# Mutating a nanobody against the RimM PRC barrel

The target was the PRC barrel domain of ribosome maturation factor RimM from Clostridium botulinum, and the binder was a 120-residue nanobody. All structures and outcomes here were computed from predicted interfaces, and none was measured.

Target sequence: EADTHYVVDLVGCMVYDSDNVELGKIFDVISTPSNDVYWIKEPKQLLIPVLKDIVLDINIDNKKIVIKPVRQW

Starting nanobody: QVQLQESGGGLVQAGGSLRLSCAASGSIDGIFVMGWYRQAPGKQRELLASIVINGRTLYADSVKDRFTISRDNAKNTVYLQINSLKPEDTAVYYCNSQPAVGYDDENGYWGQGTQVTVSS

Folding the sequences together gives this model.
């Protein structure tokens, strides 16, 4: 389905916050009725709601995602 | 408020098994993921396994062949089956729950822990 297409492209992308802190690679993408969630396994488990205010940039070609720093969510 | 109560720890011989339980109560509708961690003396607390509300699971590589996380939604209880135990598995095992919005220890809830001791 539609989320299968995104999961294949997203798994393995490195996530940074806008302060250039490296947060980890996407391990899996979880669908919920409200929004998708990116699941990071290492170095620390992090669950990132996929919302316009939180996920700032997605670059599939460079395998890089930028999010708002967690403390600002 | 979420309260977590672990049980099932104890003393076991190497090669043995235990089933740990974590019962959640209180304001549980906001729980998105529950997980098991452990901490041995002098070591940092480490994630062992997580289970999200849709049933997907995550395991640390060090334990994925021996540990199994499961959830009984009707009882709001998460289990950790720990098999083929070794003396290096000796630790306090903690249950944790997290909401869908972000992750850090300040936003999550922790149980008091249950001691697992593996004798050689």
């Amino acid at each position: 389905e539609a989320d299968t297409h995104y999961v294949v492209d997203l798994v393995g992308c490195m996530v940074y916050d806008s302060d250039n802190v490296e947060l980890g690679k996407i391990f899996d993408v979880i669908s919920t009725p409200s929004n998708d969630v990116y699941w990071i396994k290492e170095p620390k488990q992090l669950l990132i709601p996929v919302l316009k205010d939180i996920v700032l940039d997605i670059n599939i070609d460079n395998k890089k995602i930028v999010i708002k720093p967690v403390r600002q969510w | 408020q979420v309260q977590l109560q672990e049980s099932g720890g104890g003393l076991v011989q190497a090669g043995g098994s235990l089933r740990l339980s974590c019962a959640a109560s209180g304001s549980i509708d906001g729980i998105f993921v529950m997980g098991w961690y452990r901490q041995a003396p002098g070591k940092q607390r480490e994630l062992l396994a997580s289970i999200v509300i849709n049933g997907r699971t995550l395991y640390a590589d060090s334990v994925k062949d021996r540990f199994t996380i499961s959830r009984d939604n009707a009882k709001n209880t998460v289990y950790l089956q720990i098999n083929s135990l070794k003396p290096e598995d000796t630790a306090v095992y903690y249950c944790n729950s997290q909401p869908a919005v972000g992750y850090d220890d300040e936003n999550g809830y922790w149980g008091q822990g249950t001691q697992v001791t593996v004798s050689s």

Numbering runs sequentially along each chain, without an antibody scheme.

The nanobody sat mainly against the target's strands. In CDR1, F32 packed on target I30, T32, V37 and L47, and V33 also met target L47. In CDR2, V52 and L58 flanked target W39, R56 formed a salt bridge with target D28, and S50 and Y59 hydrogen-bonded to target Q45 and K41, respectively. From the framework, the nanobody's own L47 rested on target Q45, while D61 paired with target K41 near the like-charged target E42. In CDR3, Y103 lay on target K44 and L46.

Each mutant was built on, and compared with, the best design so far, called the template. Mutations always refer to the nanobody.

## 1. R56Y/A100I/V101L

R56 held the salt bridge to target D28. A100 only grazed target L47 and P49, and V101 grazed target P49 and W73. The mutant came out far behind in the prediction, with no reliable pose. Tyrosine cannot replace the positive charge, a plausible cost, although the larger CDR3 side chains may have contributed.

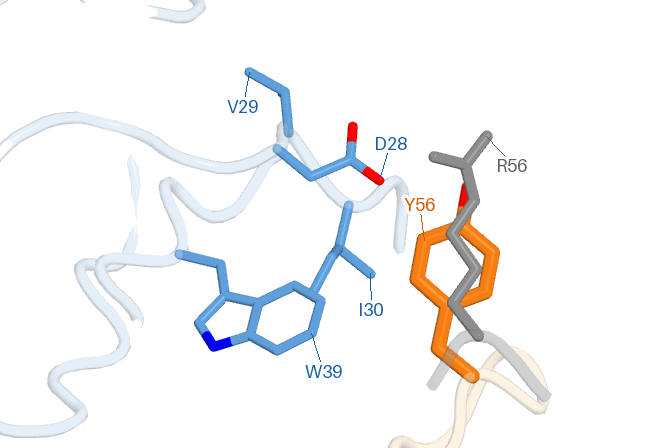
R56Y near target D28, V29, I30 and W39, with the old side chain gray, the new one orange and target residues blue. Only one of the repeated predictions is pictured each time, with dashes for its possible hydrogen bonds; a bond that most other predictions lack is treated as absent in the text.

## 2. G30S/V33A/G102T

G30 had no lasting target contact, V33 packed on target L47, and G102 brushed target L47, P49 and W73. Predicted binding was essentially unchanged, and the template stayed. S30 made no steady contact either, while A33 and T102 just reached target L47 and W73, respectively. The packing from V33 was apparently dispensable in this combination.

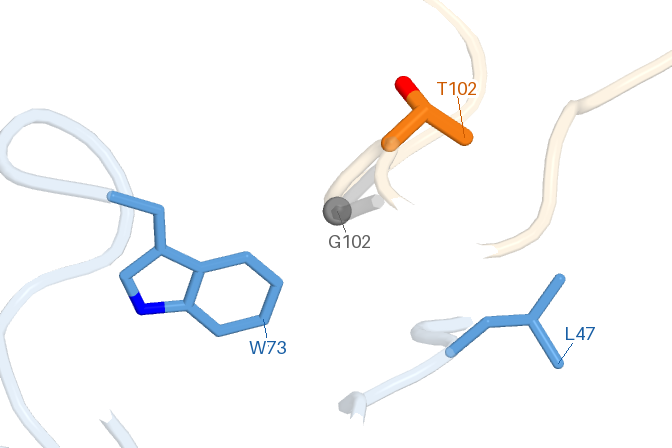
G102T beside target L47 and W73.

## 3. R56N/T57I/Y103N

R56 paired with target D28, T57 skimmed target F27 and W39, and Y103 lay on target K44 and L46. Predicted binding was much weaker, and the model could not place the nanobody confidently. Losing both a charge and an aromatic surface could explain this, but the three effects were not separable.

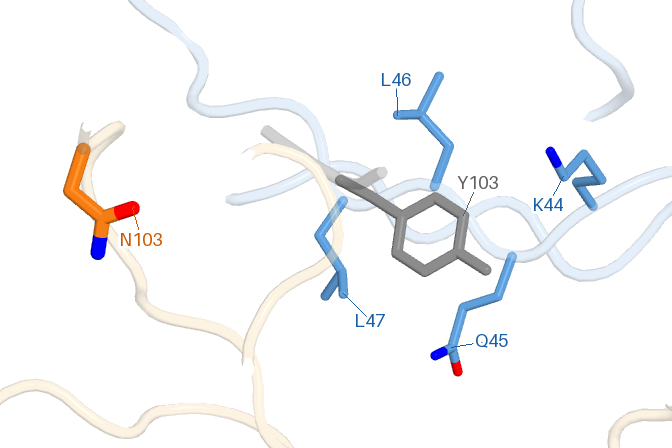
Y103N, laid onto the template's pose, with target K44, Q45, L46 and L47.

## 4. L58F

L58 sat against target F27, W39 and K41. This single mutation put the design far behind in the prediction and left its pose uncertain. Phenylalanine might seem a natural partner for two aromatic residues, but its rigid ring probably did not fit the space that leucine filled.

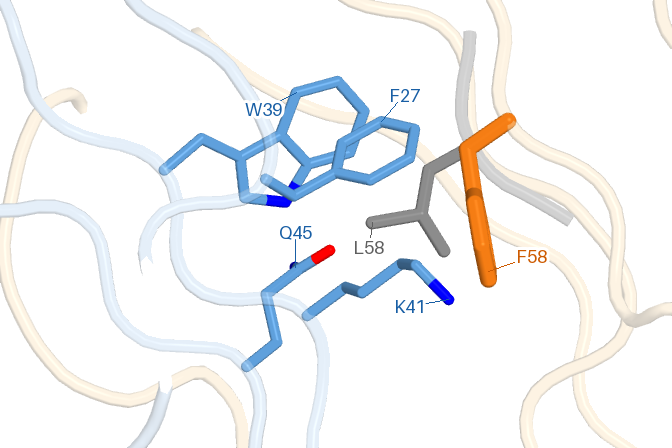
L58F among target F27, W39, K41 and Q45.

## 5. N54D/A100V/G102S

All three original residues made only light contact: N54 with target I30, A100 with target L47 and P49, and G102 with those two and target W73. The prediction placed the mutant far behind, without a dependable pose. Such marginal contacts did not explain the loss. One possibility is that an aspartate was unwelcome beside hydrophobic target I30, in a region already holding acidic target D28.

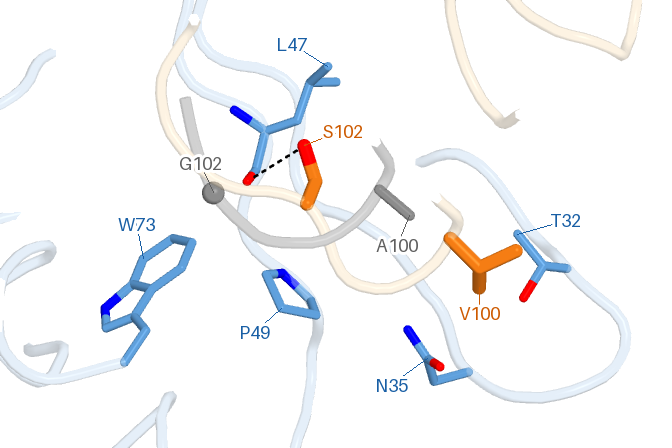
G102S and A100V near target T32, L47, P49 and W73.

## 6. S50D/R56E/G102S

S50 hydrogen-bonded to target Q45, R56 bridged to target D28, and G102 lay loosely near target L47, P49 and W73. The result was much weaker predicted binding and no credible pose. Glutamate at 56 would repel the aspartate that arginine had attracted, and D50 may have brought a poorly solvated charge into the interface.

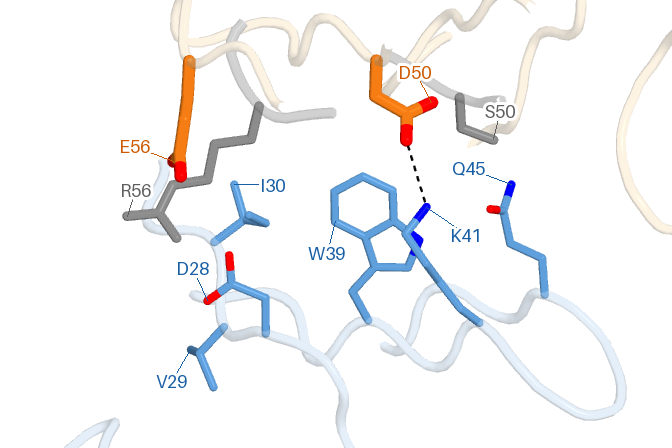
R56E and S50D with target D28, W39, K41 and Q45.

## 7. S50T/R56H/L58M

These mutations replaced the residues that met target Q45 (S50), D28 (R56), and F27, W39 and K41 (L58). The mutant fell far behind in the prediction, its placement unresolved. Each swap looks conservative, but histidine is short and mostly neutral, threonine adds a branch, and methionine differs from leucine in shape. Any of these could have mattered.

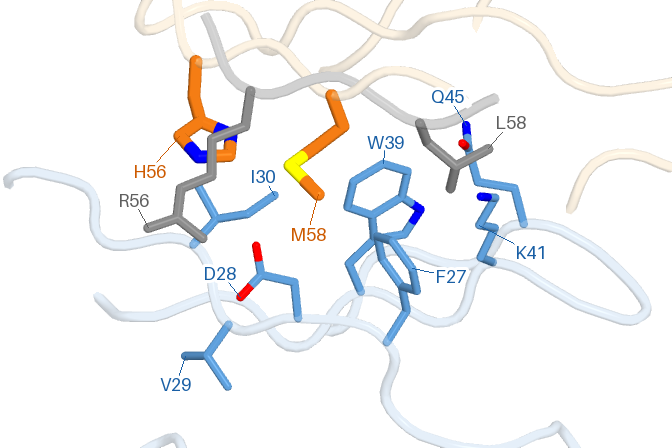
L58M and R56H with target F27, D28, W39 and K41.

## 8. G102T

Here G102, with its glancing contacts to target L47, P49 and W73, was changed alone. The mutant finished about level with the template in the prediction and was not kept. T102 packed on target L47, so this loop had room for a side chain, though the added contact brought no evident benefit.

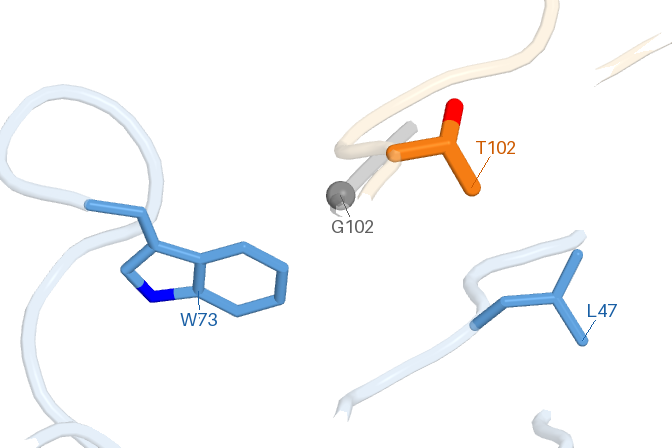
G102T next to target L47 and W73.

## 9. L58I/A100F/V101L

L58 packed on target F27, W39 and K41, while A100 and V101 lay at the fringe near target P49. Predicted binding dropped sharply, and no trustworthy pose emerged. As with phenylalanine and methionine, a hydrophobic replacement at 58 accompanied a loss, suggesting a need for leucine's particular shape. The bulky F100 was another suspect.

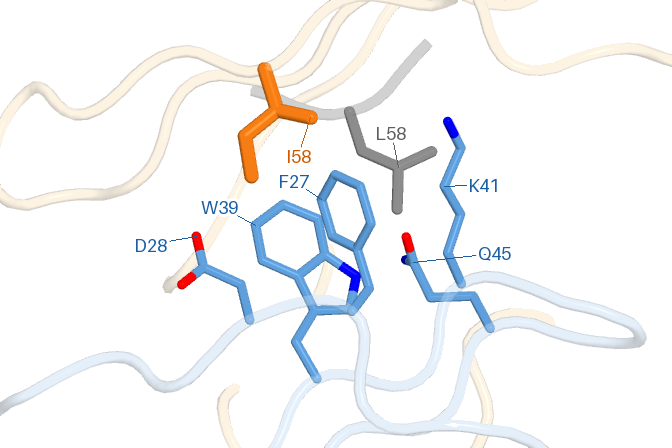
L58I against target F27, W39 and K41.

## 10. V52Y/T57L/Y103F

V52 nestled against target I30 and W39, T57 skimmed target F27 and W39, and Y103 covered target K44 and L46. This mutant trailed far behind in the prediction and could not be positioned reliably. A tyrosine may have been too large for valine's place, but the change at 57 and the lost hydroxyl at 103 could not be ruled out.

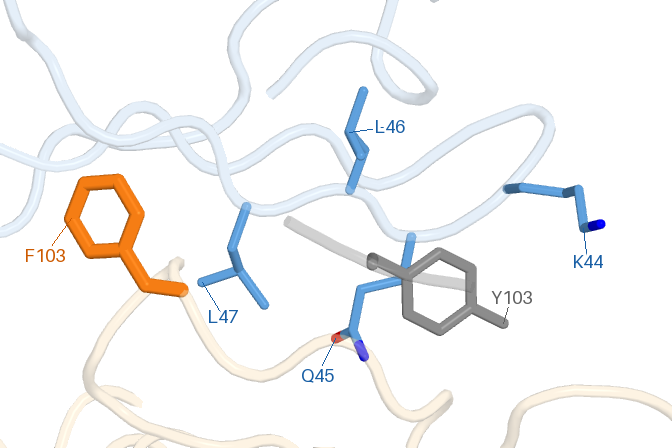
Y103F, superimposed on the template's pose, with target K44, Q45, L46 and L47.

## 11. T57I

T57 was only in slight contact with target F27 and W39. With isoleucine there, predicted binding was weaker. I57 merely grazed target W39, so the extra hydrophobic surface found nothing to pack on. The contacts said little more, though threonine's hydroxyl may have helped support CDR2.

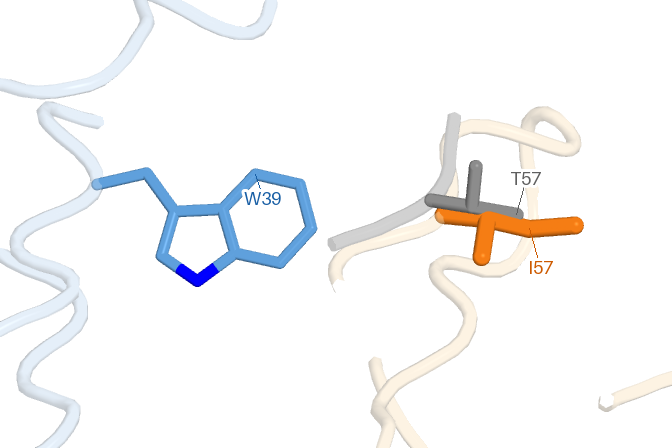
T57I near target W39.

## 12. R56K/A100V/V101L

R56 supplied the salt bridge to target D28, A100 grazed target L47 and P49, and V101 grazed target P49 and W73. The mutant came out ahead in the prediction and became the template. K56 kept the salt bridge and also packed against target D28, while V100 packed on target V37 and L101 on target P49. Keeping the charge while filling out hydrophobic contacts probably helped, though no mutation could be credited alone. A100V and V101L had each appeared in mutants that lost, which suggests that the accompanying mutations caused those losses.

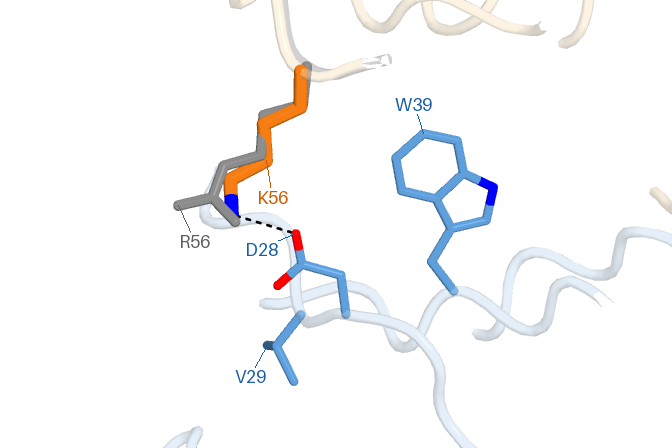
R56K with target D28, V29 and W39.

## 13. S50I/Y103V/E106G

In the new template, S50 still hydrogen-bonded to target Q45, Y103 only brushed target L46, L47 and W73, and E106 had no stable contact. Predicted binding was far weaker, with no convincing pose. Isoleucine cannot make serine's side-chain hydrogen bond, and the other two mutations may have reshaped CDR3.

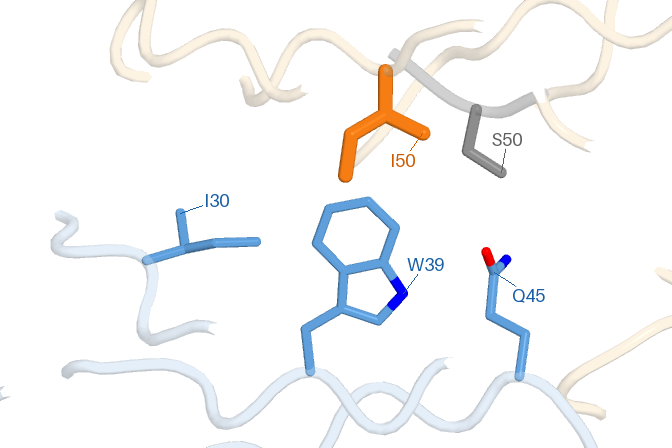
S50I near target I30, W39 and Q45.

## 14. F32S/V100L/E106D

F32 packed on target I30 and T32, V100 packed on target V37, and E106 made no persistent contact. The prediction left this mutant far behind and its pose undetermined. Serine probably uncovered the patch that the phenylalanine ring had buried, and leucine may have fitted poorly at 100.

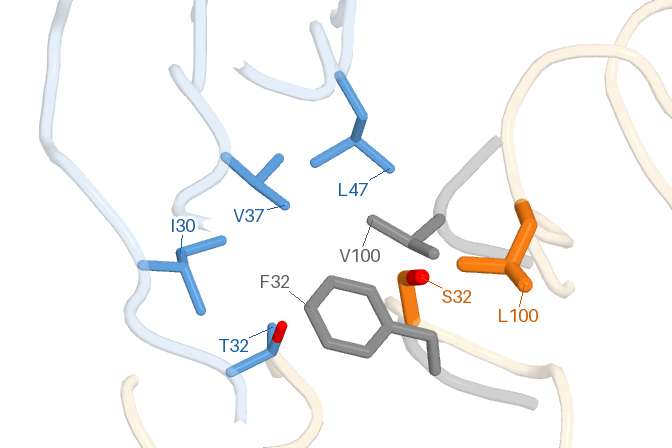
F32S and V100L, overlaid on the template's pose, with target I30, T32, V37 and L47.

## 15. P99K

P99, in CDR3, had no steady contact with the target. Lysine there gave stronger predicted binding, and the mutation was carried forward. K99 made no steady contact either, but L101 gained packing on target V37 and L47, and Y103 regained target K44. Proline restricts the backbone, so removing it likely let the loop settle more closely onto the target.

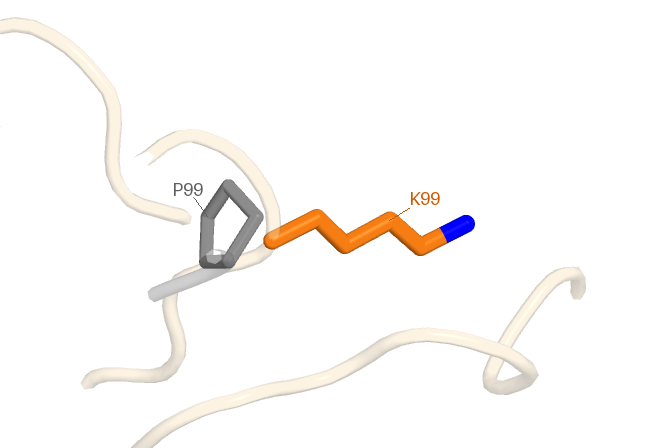
P99K, with no target residue close enough to be drawn.

## 16. D29S/V33A/M34R

In CDR1, V33 packed on target L47, whereas D29 and M34 had no lasting target contacts. The mutant moved ahead in the prediction and replaced the template. A33 only grazed target L47, and neither S29 nor R34 engaged the target, so direct contacts did not account for the gain. A shift in loop shape, or a more positive nanobody facing an acidic target, may have contributed.

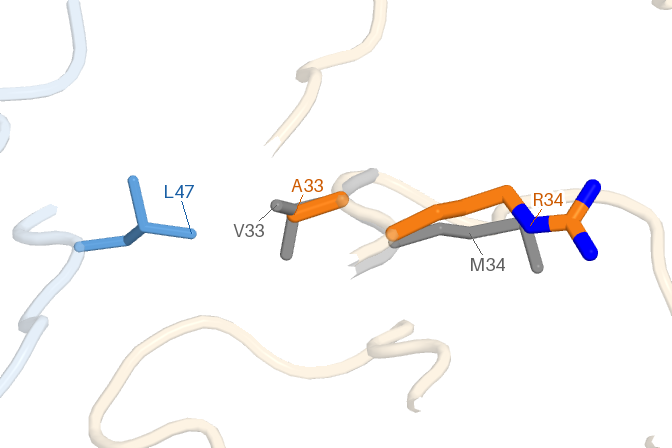
V33A and M34R, shown with target L47.

## 17. G102T

In this template, G102 formed a backbone-to-backbone hydrogen bond with target L47. Predicted binding was much weaker with threonine, and the glycine stayed. T102 made no steady contact, L101 lost target V37 and L47, and Y103 lost target K44. A new hydrogen bond from Q98 to target Q45 did not compensate. The same mutation had been neutral in mutant 8, before that backbone bond appeared, so the closer-fitting loop probably now depended on glycine's small size and flexibility.

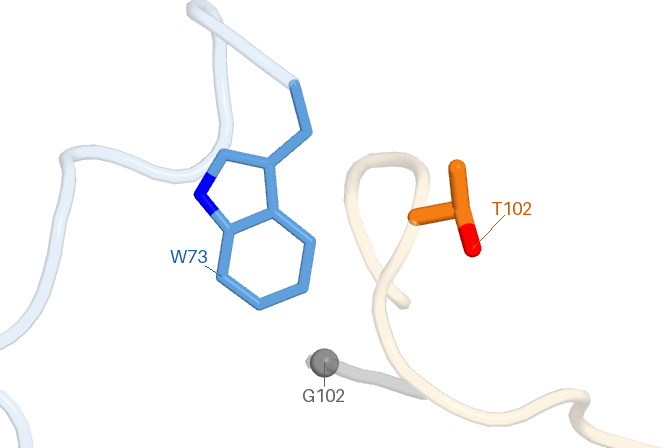
G102T near target W73, with the template laid onto the mutant's pose.

## The best design

Mutant 16 was the best overall, carrying D29S/V33A/M34R/R56K/P99K/A100V/V101L. It came out far ahead of the starting design in the prediction, with a confidently modelled interface.

Final nanobody: QVQLQESGGGLVQAGGSLRLSCAASGSISGIFARGWYRQAPGKQRELLASIVINGKTLYADSVKDRFTISRDNAKNTVYLQINSLKPEDTAVYYCNSQKVLGYDDENGYWGQGTQVTVSS

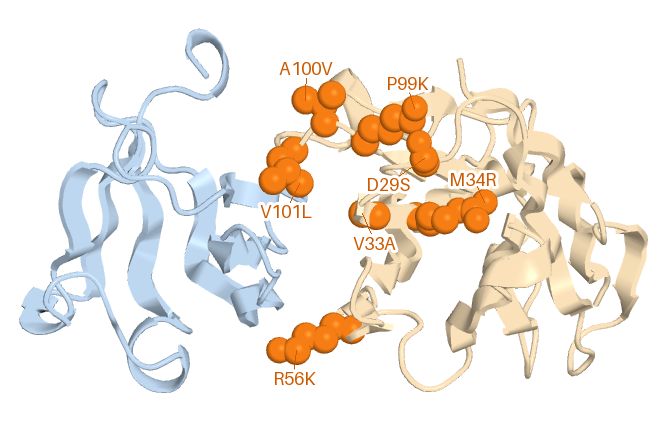
The final complex, with the target pale blue, the nanobody pale orange and side chains that differ from the start as orange spheres.

## What this target wants from a binder

The predictions favored closely fitted hydrophobic side chains on the target's strands: aromatic F32 on target I30, T32, V37 and L47, small V52 on target I30 and W39, and L58 on target F27, W39 and K41. Around these, they favored a positive residue at 56, where lysine paired with target D28 and hydrogen-bonded to the backbone of target V29. Small, polar S50 served target Q45, and Y59 and D61 held target K41.

In CDR3, they favored a loop without proline at 99. L101 covered target V37, L47 and P49, G102 bonded to the backbone of target L47, and Y103 lay on target K44, L46 and V70. D104 hydrogen-bonded to target Q45, and acidic D105 and E106 paired with target K44.

The clearest changes to avoid, each predicted to weaken binding on its own, were phenylalanine at 58, isoleucine at 57, and threonine at 102 once the loop lay against the target's backbone. Combined mutations also argued, less directly, against removing the positive charge at 56 or replacing F32, S50, V52 or Y103.